# Side-chain replacements in a minibinder against a cyanobacterial ArsR/SmtB regulator

A helical phenylalanine, surrounded by leucines and alanines, marks the chosen site on the target, a metalloregulator ArsR/SmtB family transcription factor from Cyanophyceae. Charged residues border this nonpolar surface. All structures and effects described here came from computation, with no experimental measurement.

Target sequence: MEIVFNPGELETLASRFKILAEPTRLQILAALCNQEHSVQEICDCTGLLQGNVSKHLRLMKAAGVVACRRQGVWRYYRVIDLDLLALCARTRNASNASCE

Starting 94-residue minibinder: SKKEIKKIIKELIKELKKLAKKIKNPFFKSILEFIIEVFENIPSISPEITEAVTDVLKGFKKYFSKKGDNVPVSPLKILVKKLKKLLELIKKLQ

Each design was compared with the parent sequence, meaning the best one up to that point. All replacements were in the binder.

## 1. E37->M/A52->I

In helix 2, E37 touched target I3 and formed a salt bridge with target R90. In helix 3, A52 lay against target A14 and F17. The design scored far below the parent sequence and had no reliable binding mode. Methionine cannot keep the salt bridge, and β-branched isoleucine may have fitted poorly.

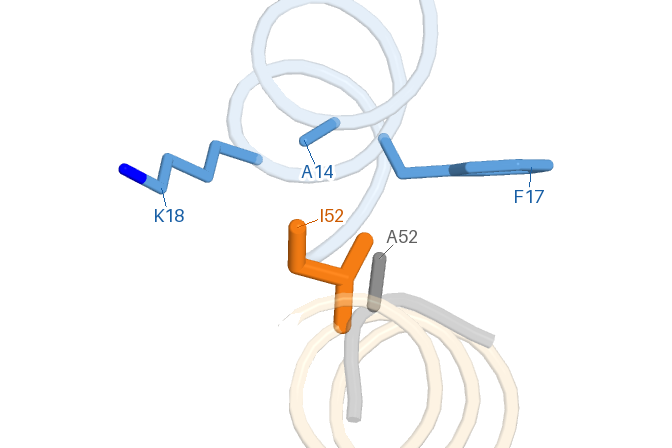
A52->I near target A14, F17 and K18, with the old side chain gray, the new one orange and target residues blue. Only one of the repeated predictions is pictured each time, with dashes for its possible hydrogen bonds; only those that persist from model to model count as bonds in the text.

## 2. S30->T/I31->T

S30 hydrogen-bonded to the backbone of target L87 and touched target R90, while its helix 2 neighbor I31 met target L20. These replacements were predicted to destabilize the complex greatly, leaving the binder's placement uncertain. Threonine may have crowded position 30 or made position 31 too polar.

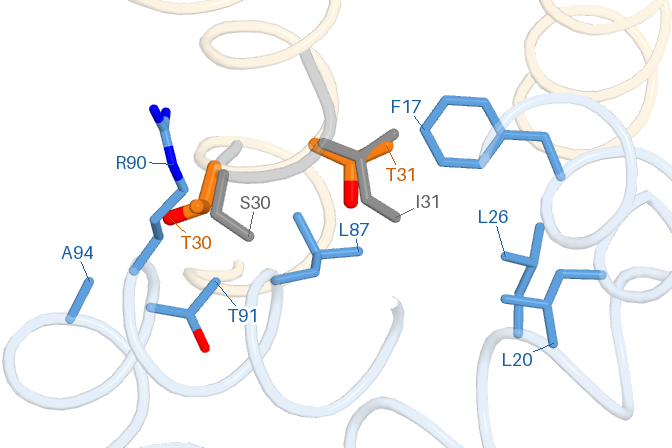
S30->T/I31->T with target F17, L20, L87 and R90.

## 3. P26->G/V56->T

P26, early in helix 2, rested on target T91 and A94. V56, in helix 3, contacted target F17, L20 and A21. The design scored below the parent sequence, without a dependable structure. Glycine may have loosened the helix, and threonine would bring a hydroxyl into a nonpolar patch.

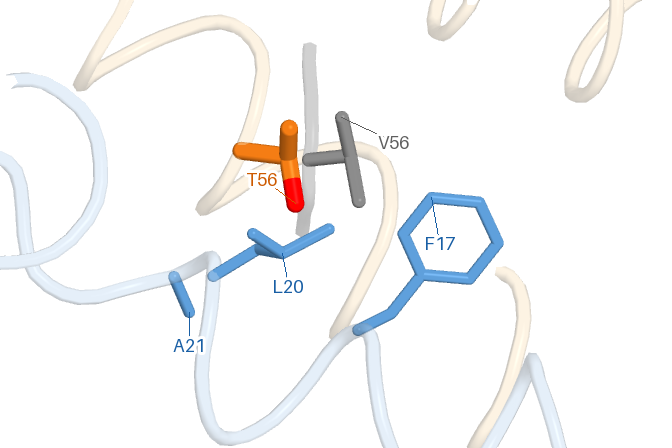
V56->T beside target F17, L20 and A21.

## 4. V38->S/Y63->R

V38 in helix 2 grazed target L13, and Y63 in helix 3 lay on target Q27. Together the replacements were predicted to destabilize the complex. S38 reached target F17, but R63 found no stable partner, and binder F27 shifted off target L20. Losing the tyrosine ring probably weakened packing at this edge.

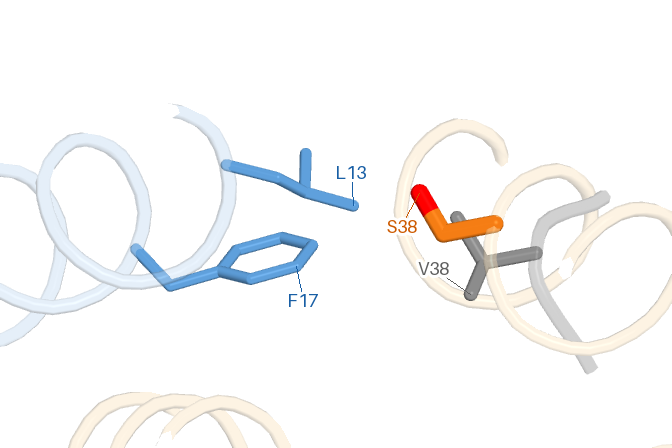
V38->S near target L13 and F17.

## 5. F28->Y/F34->I/E48->M

In helix 2, F28 touched target L26, and F34 contacted target L13, F17 and L87. E48, in helix 3, brushed target A14. The design scored below the parent sequence and could not be positioned with confidence. The tyrosine hydroxyl or the β-branch of isoleucine may have suited these nonpolar contacts poorly.

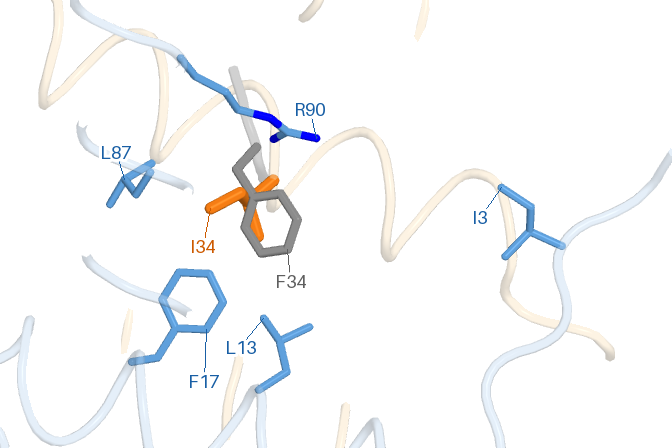
F34->I with target L13, F17 and L87.

## 6. I31->T/K67->M

I31 packed against target L20, whereas K67 in helix 3 only skimmed target Q27. Destabilization was predicted, and no trustworthy arrangement emerged. Both designs containing T31 lost ground, suggesting that target L20 needed a nonpolar partner, although neither isolated that replacement.

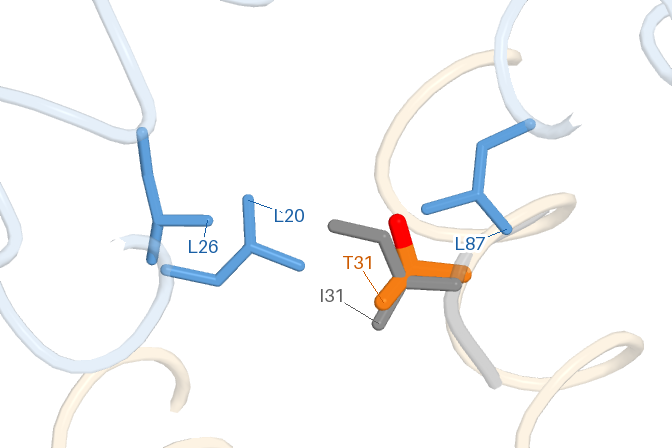
I31->T near target L20, L26 and L87.

## 7. P26->Y/F27->D/I35->L

P26 lay on target T91 and A94, F27 occupied a pocket formed by target L20, L29, A30, C33 and C88, and I35 touched target F17. These helix 2 replacements were predicted to destabilize the complex severely, and its geometry was unresolved. Placing aspartate's charge in the hydrophobic pocket was the likeliest cause.

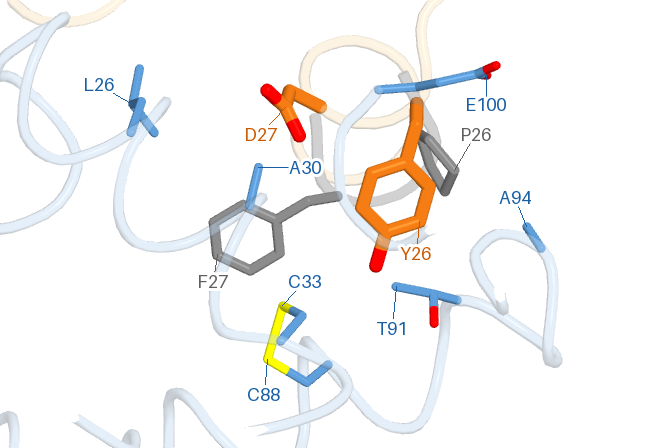
P26->Y/F27->D laid onto the earlier design's pose, with target L26, A30, C33, C88 and T91.

## 8. F28->Y/G59->W

F28 contacted target L26, and G59 in helix 3 lightly touched target A21 and P23. The design fell far below the parent sequence in score, with no credible docking. Tryptophan probably needed more room than this close approach allowed, though Y28 may also have contributed.

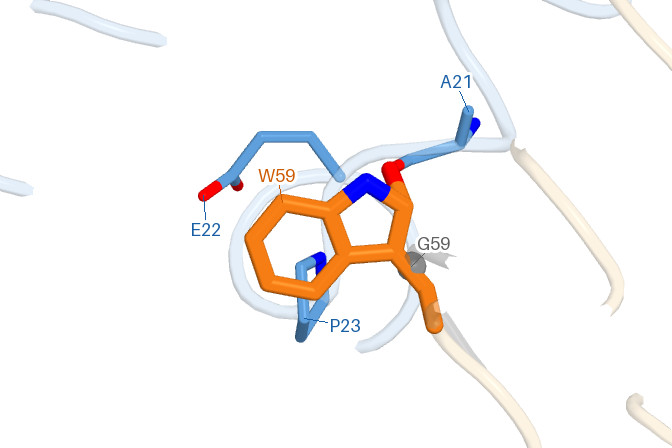
G59->W beside target A21, E22 and P23.

## 9. F28->A/S30->D

F28 covered target L26, and S30 bonded to the backbone of target L87. A large destabilization was predicted, again without a reliable structure. Alanine would remove the ring's packing, and aspartate, despite the nearby target R90, may have been repelled by a backbone carbonyl.

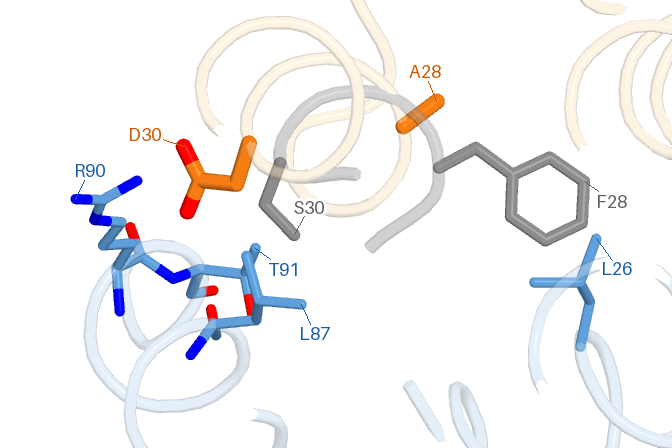
F28->A/S30->D with target L26, L87, R90 and T91.

## 10. S46->T/V53->I

S46, in the loop before helix 3, had no lasting target contact, and V53 within that helix met target F17. The design scored above the parent sequence and replaced it. I53 stayed on target F17, while T46 grazed target L10 and binder I42 packed against it. The added methyl groups may have filled small gaps.

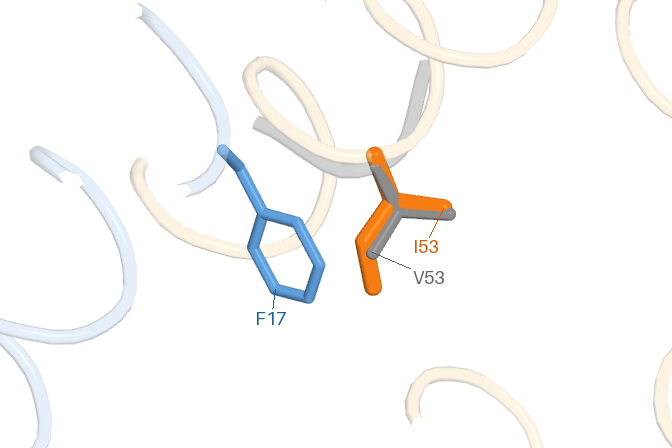
V53->I against target F17.

## 11. I35->M/G59->A

I35 touched target F17, and G59 skimmed target A21, P23 and L26. The pair was predicted to stabilize the complex greatly and was carried forward. M35 remained on target F17, A59 nestled against target A21, E22 and P23, and binder N25 gained a hydrogen bond to the backbone of target E100. Alanine plausibly filled a shallow recess while steadying helix 3, but its effect was not separated from methionine's.

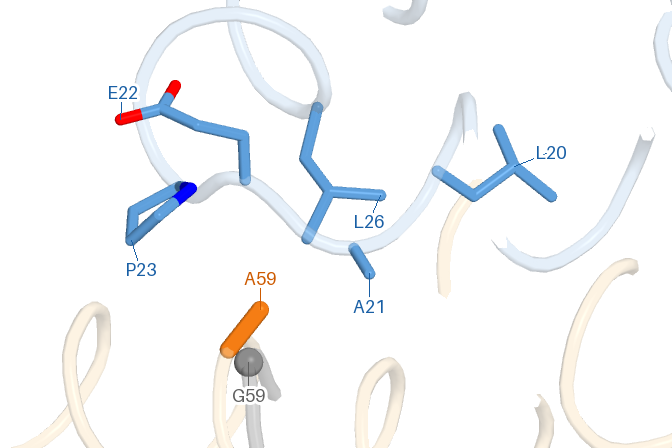
G59->A with target A21, E22 and P23.

## 12. N25->Q/F27->M/A59->Y

Loop residue N25 bonded to target E100, F27 filled the pocket around target L29, and A59 sat against target A21, E22 and P23. The design scored far below the parent sequence, and its placement was unreliable. Tyrosine, like tryptophan earlier, was probably too large at position 59, and methionine may have filled the pocket less well.

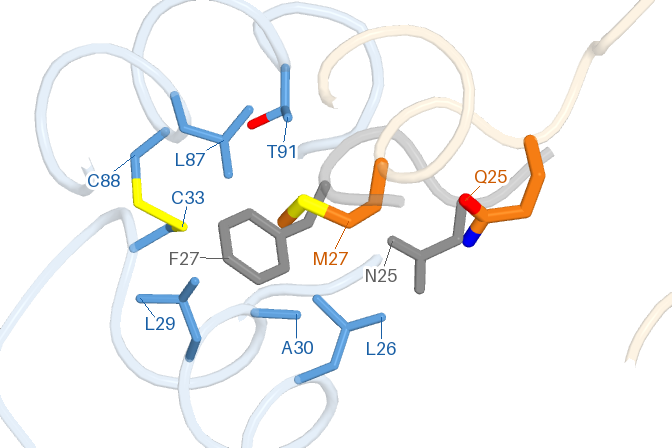
N25->Q/F27->M with target L29, A30, C33 and L87.

## 13. S30->A/F34->L

S30 hydrogen-bonded to target L87, and F34 contacted target L13, F17 and L87. Stabilization was predicted, and this became the parent sequence. A30 gave up the hydrogen bond but still touched target R90, L34 kept the ring's partners, and binder E48 gained a salt bridge with target K18. Small size thus seemed more important than polarity at position 30, and leucine may have suited the helix better than isoleucine had.

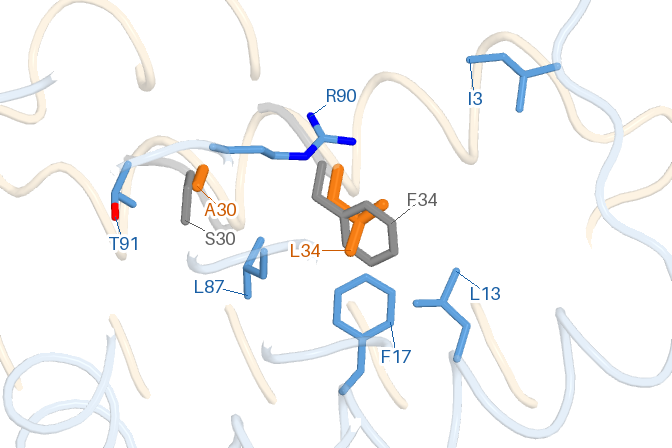
S30->A/F34->L with target L13, F17, L87 and R90.

## 14. N25->M/I42->A/E48->R

N25 bonded to the backbone of target E100, loop residue I42 touched target F5 and L10, and E48 paired with target K18. The design scored above the parent sequence, and all three replacements were kept. M25 only brushed target E100, and A42 retained both contacts. R48 formed a salt bridge with target E11 and a hydrogen bond with target S15, while binder D55 took over target K18. This wider polar network probably accounted for part of the gain.

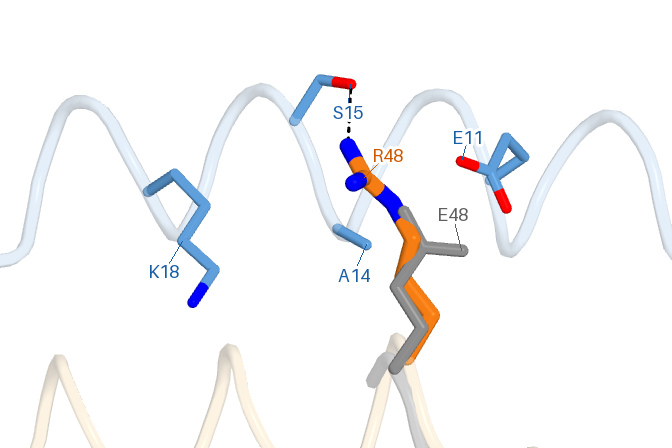
E48->R with target E11, A14, S15 and K18.

## 15. F27->L/A52->Y

F27 contacted target L20, L29, A30, C33, L87 and T91, and A52 lay against target A14 and K18. The replacements were predicted to destabilize the complex. L27 no longer reached target L20 or C33. Y52 added contact with target F17, but binder R48 lost its bond to target S15, and binder D55 its bridge to target K18. Leucine apparently underfilled the pocket, while tyrosine may have disturbed the polar network.

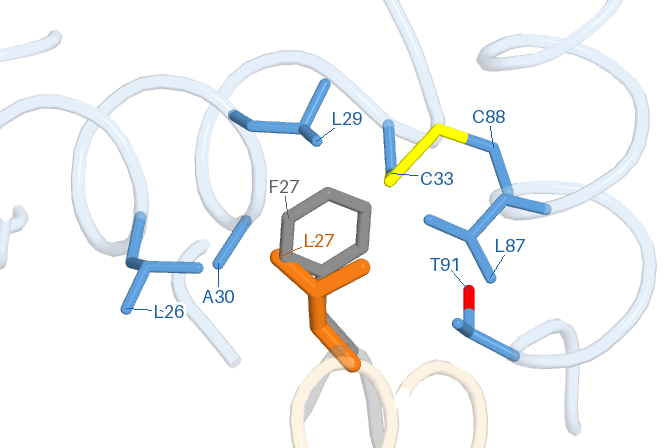
F27->L with target L29, A30, C33, L87 and T91.

## 16. A30->I/E33->W

A30 touched target L87 and R90, while E33, also in helix 2, had no consistent partner. The design scored far below the parent sequence. I30 traded target L87 for T91, W33 made no lasting contact, and binder M35 left target F17. The larger residue at position 30 may have wedged helix 2 away.

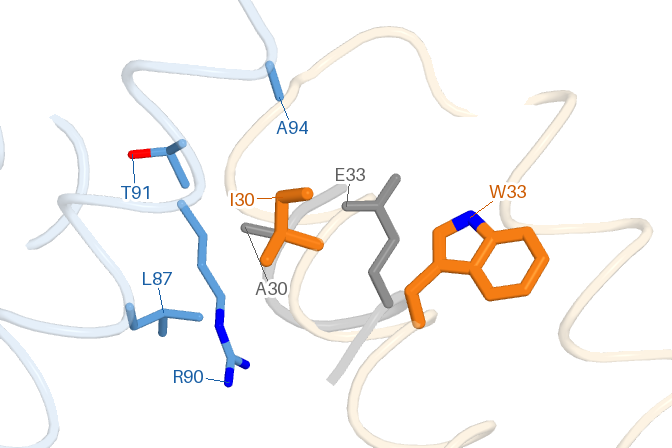
A30->I/E33->W with target L87, R90, T91 and A94.

## Final design and preferences of the target

Design 14 was the best overall, scoring far above the start with a confidently predicted interface. It carried N25->M/S30->A/F34->L/I35->M/I42->A/S46->T/E48->R/V53->I/G59->A.

Final sequence: SKKEIKKIIKELIKELKKLAKKIKMPFFKAILELMIEVFENAPSITPRITEAITDVLKAFKKYFSKKGDNVPVSPLKILVKKLKKLLELIKKLQ

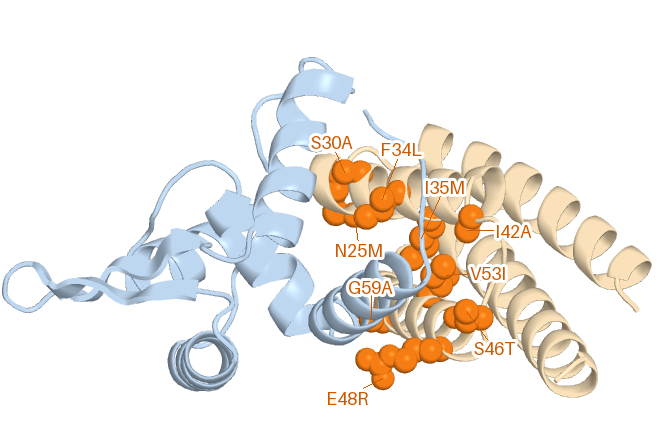
The final complex, with the target pale blue, the binder pale orange and side chains differing from the start as orange spheres.

The predictions favored a hydrophobic face built from helices 2 and 3. Binder L34, M35, I49, I53 and V56 surrounded target F17, binder F27 filled the pocket between target L20 and C33, and binder F28 and I31 covered target L26 and L20. Alanine was favored at the close approaches, binder positions 30, 52 and 59. At the rim, binder E37, R48 and D55 complemented target R90, E11 and K18, respectively.

Because replacements were always combined, individual effects remained inferences. With that caveat, the predictions argued against residues larger than serine at binder position 30, bulk at 52 or 59, polar groups at 28, 31 or 56, and loss of the aromatic ring at 27 or 63.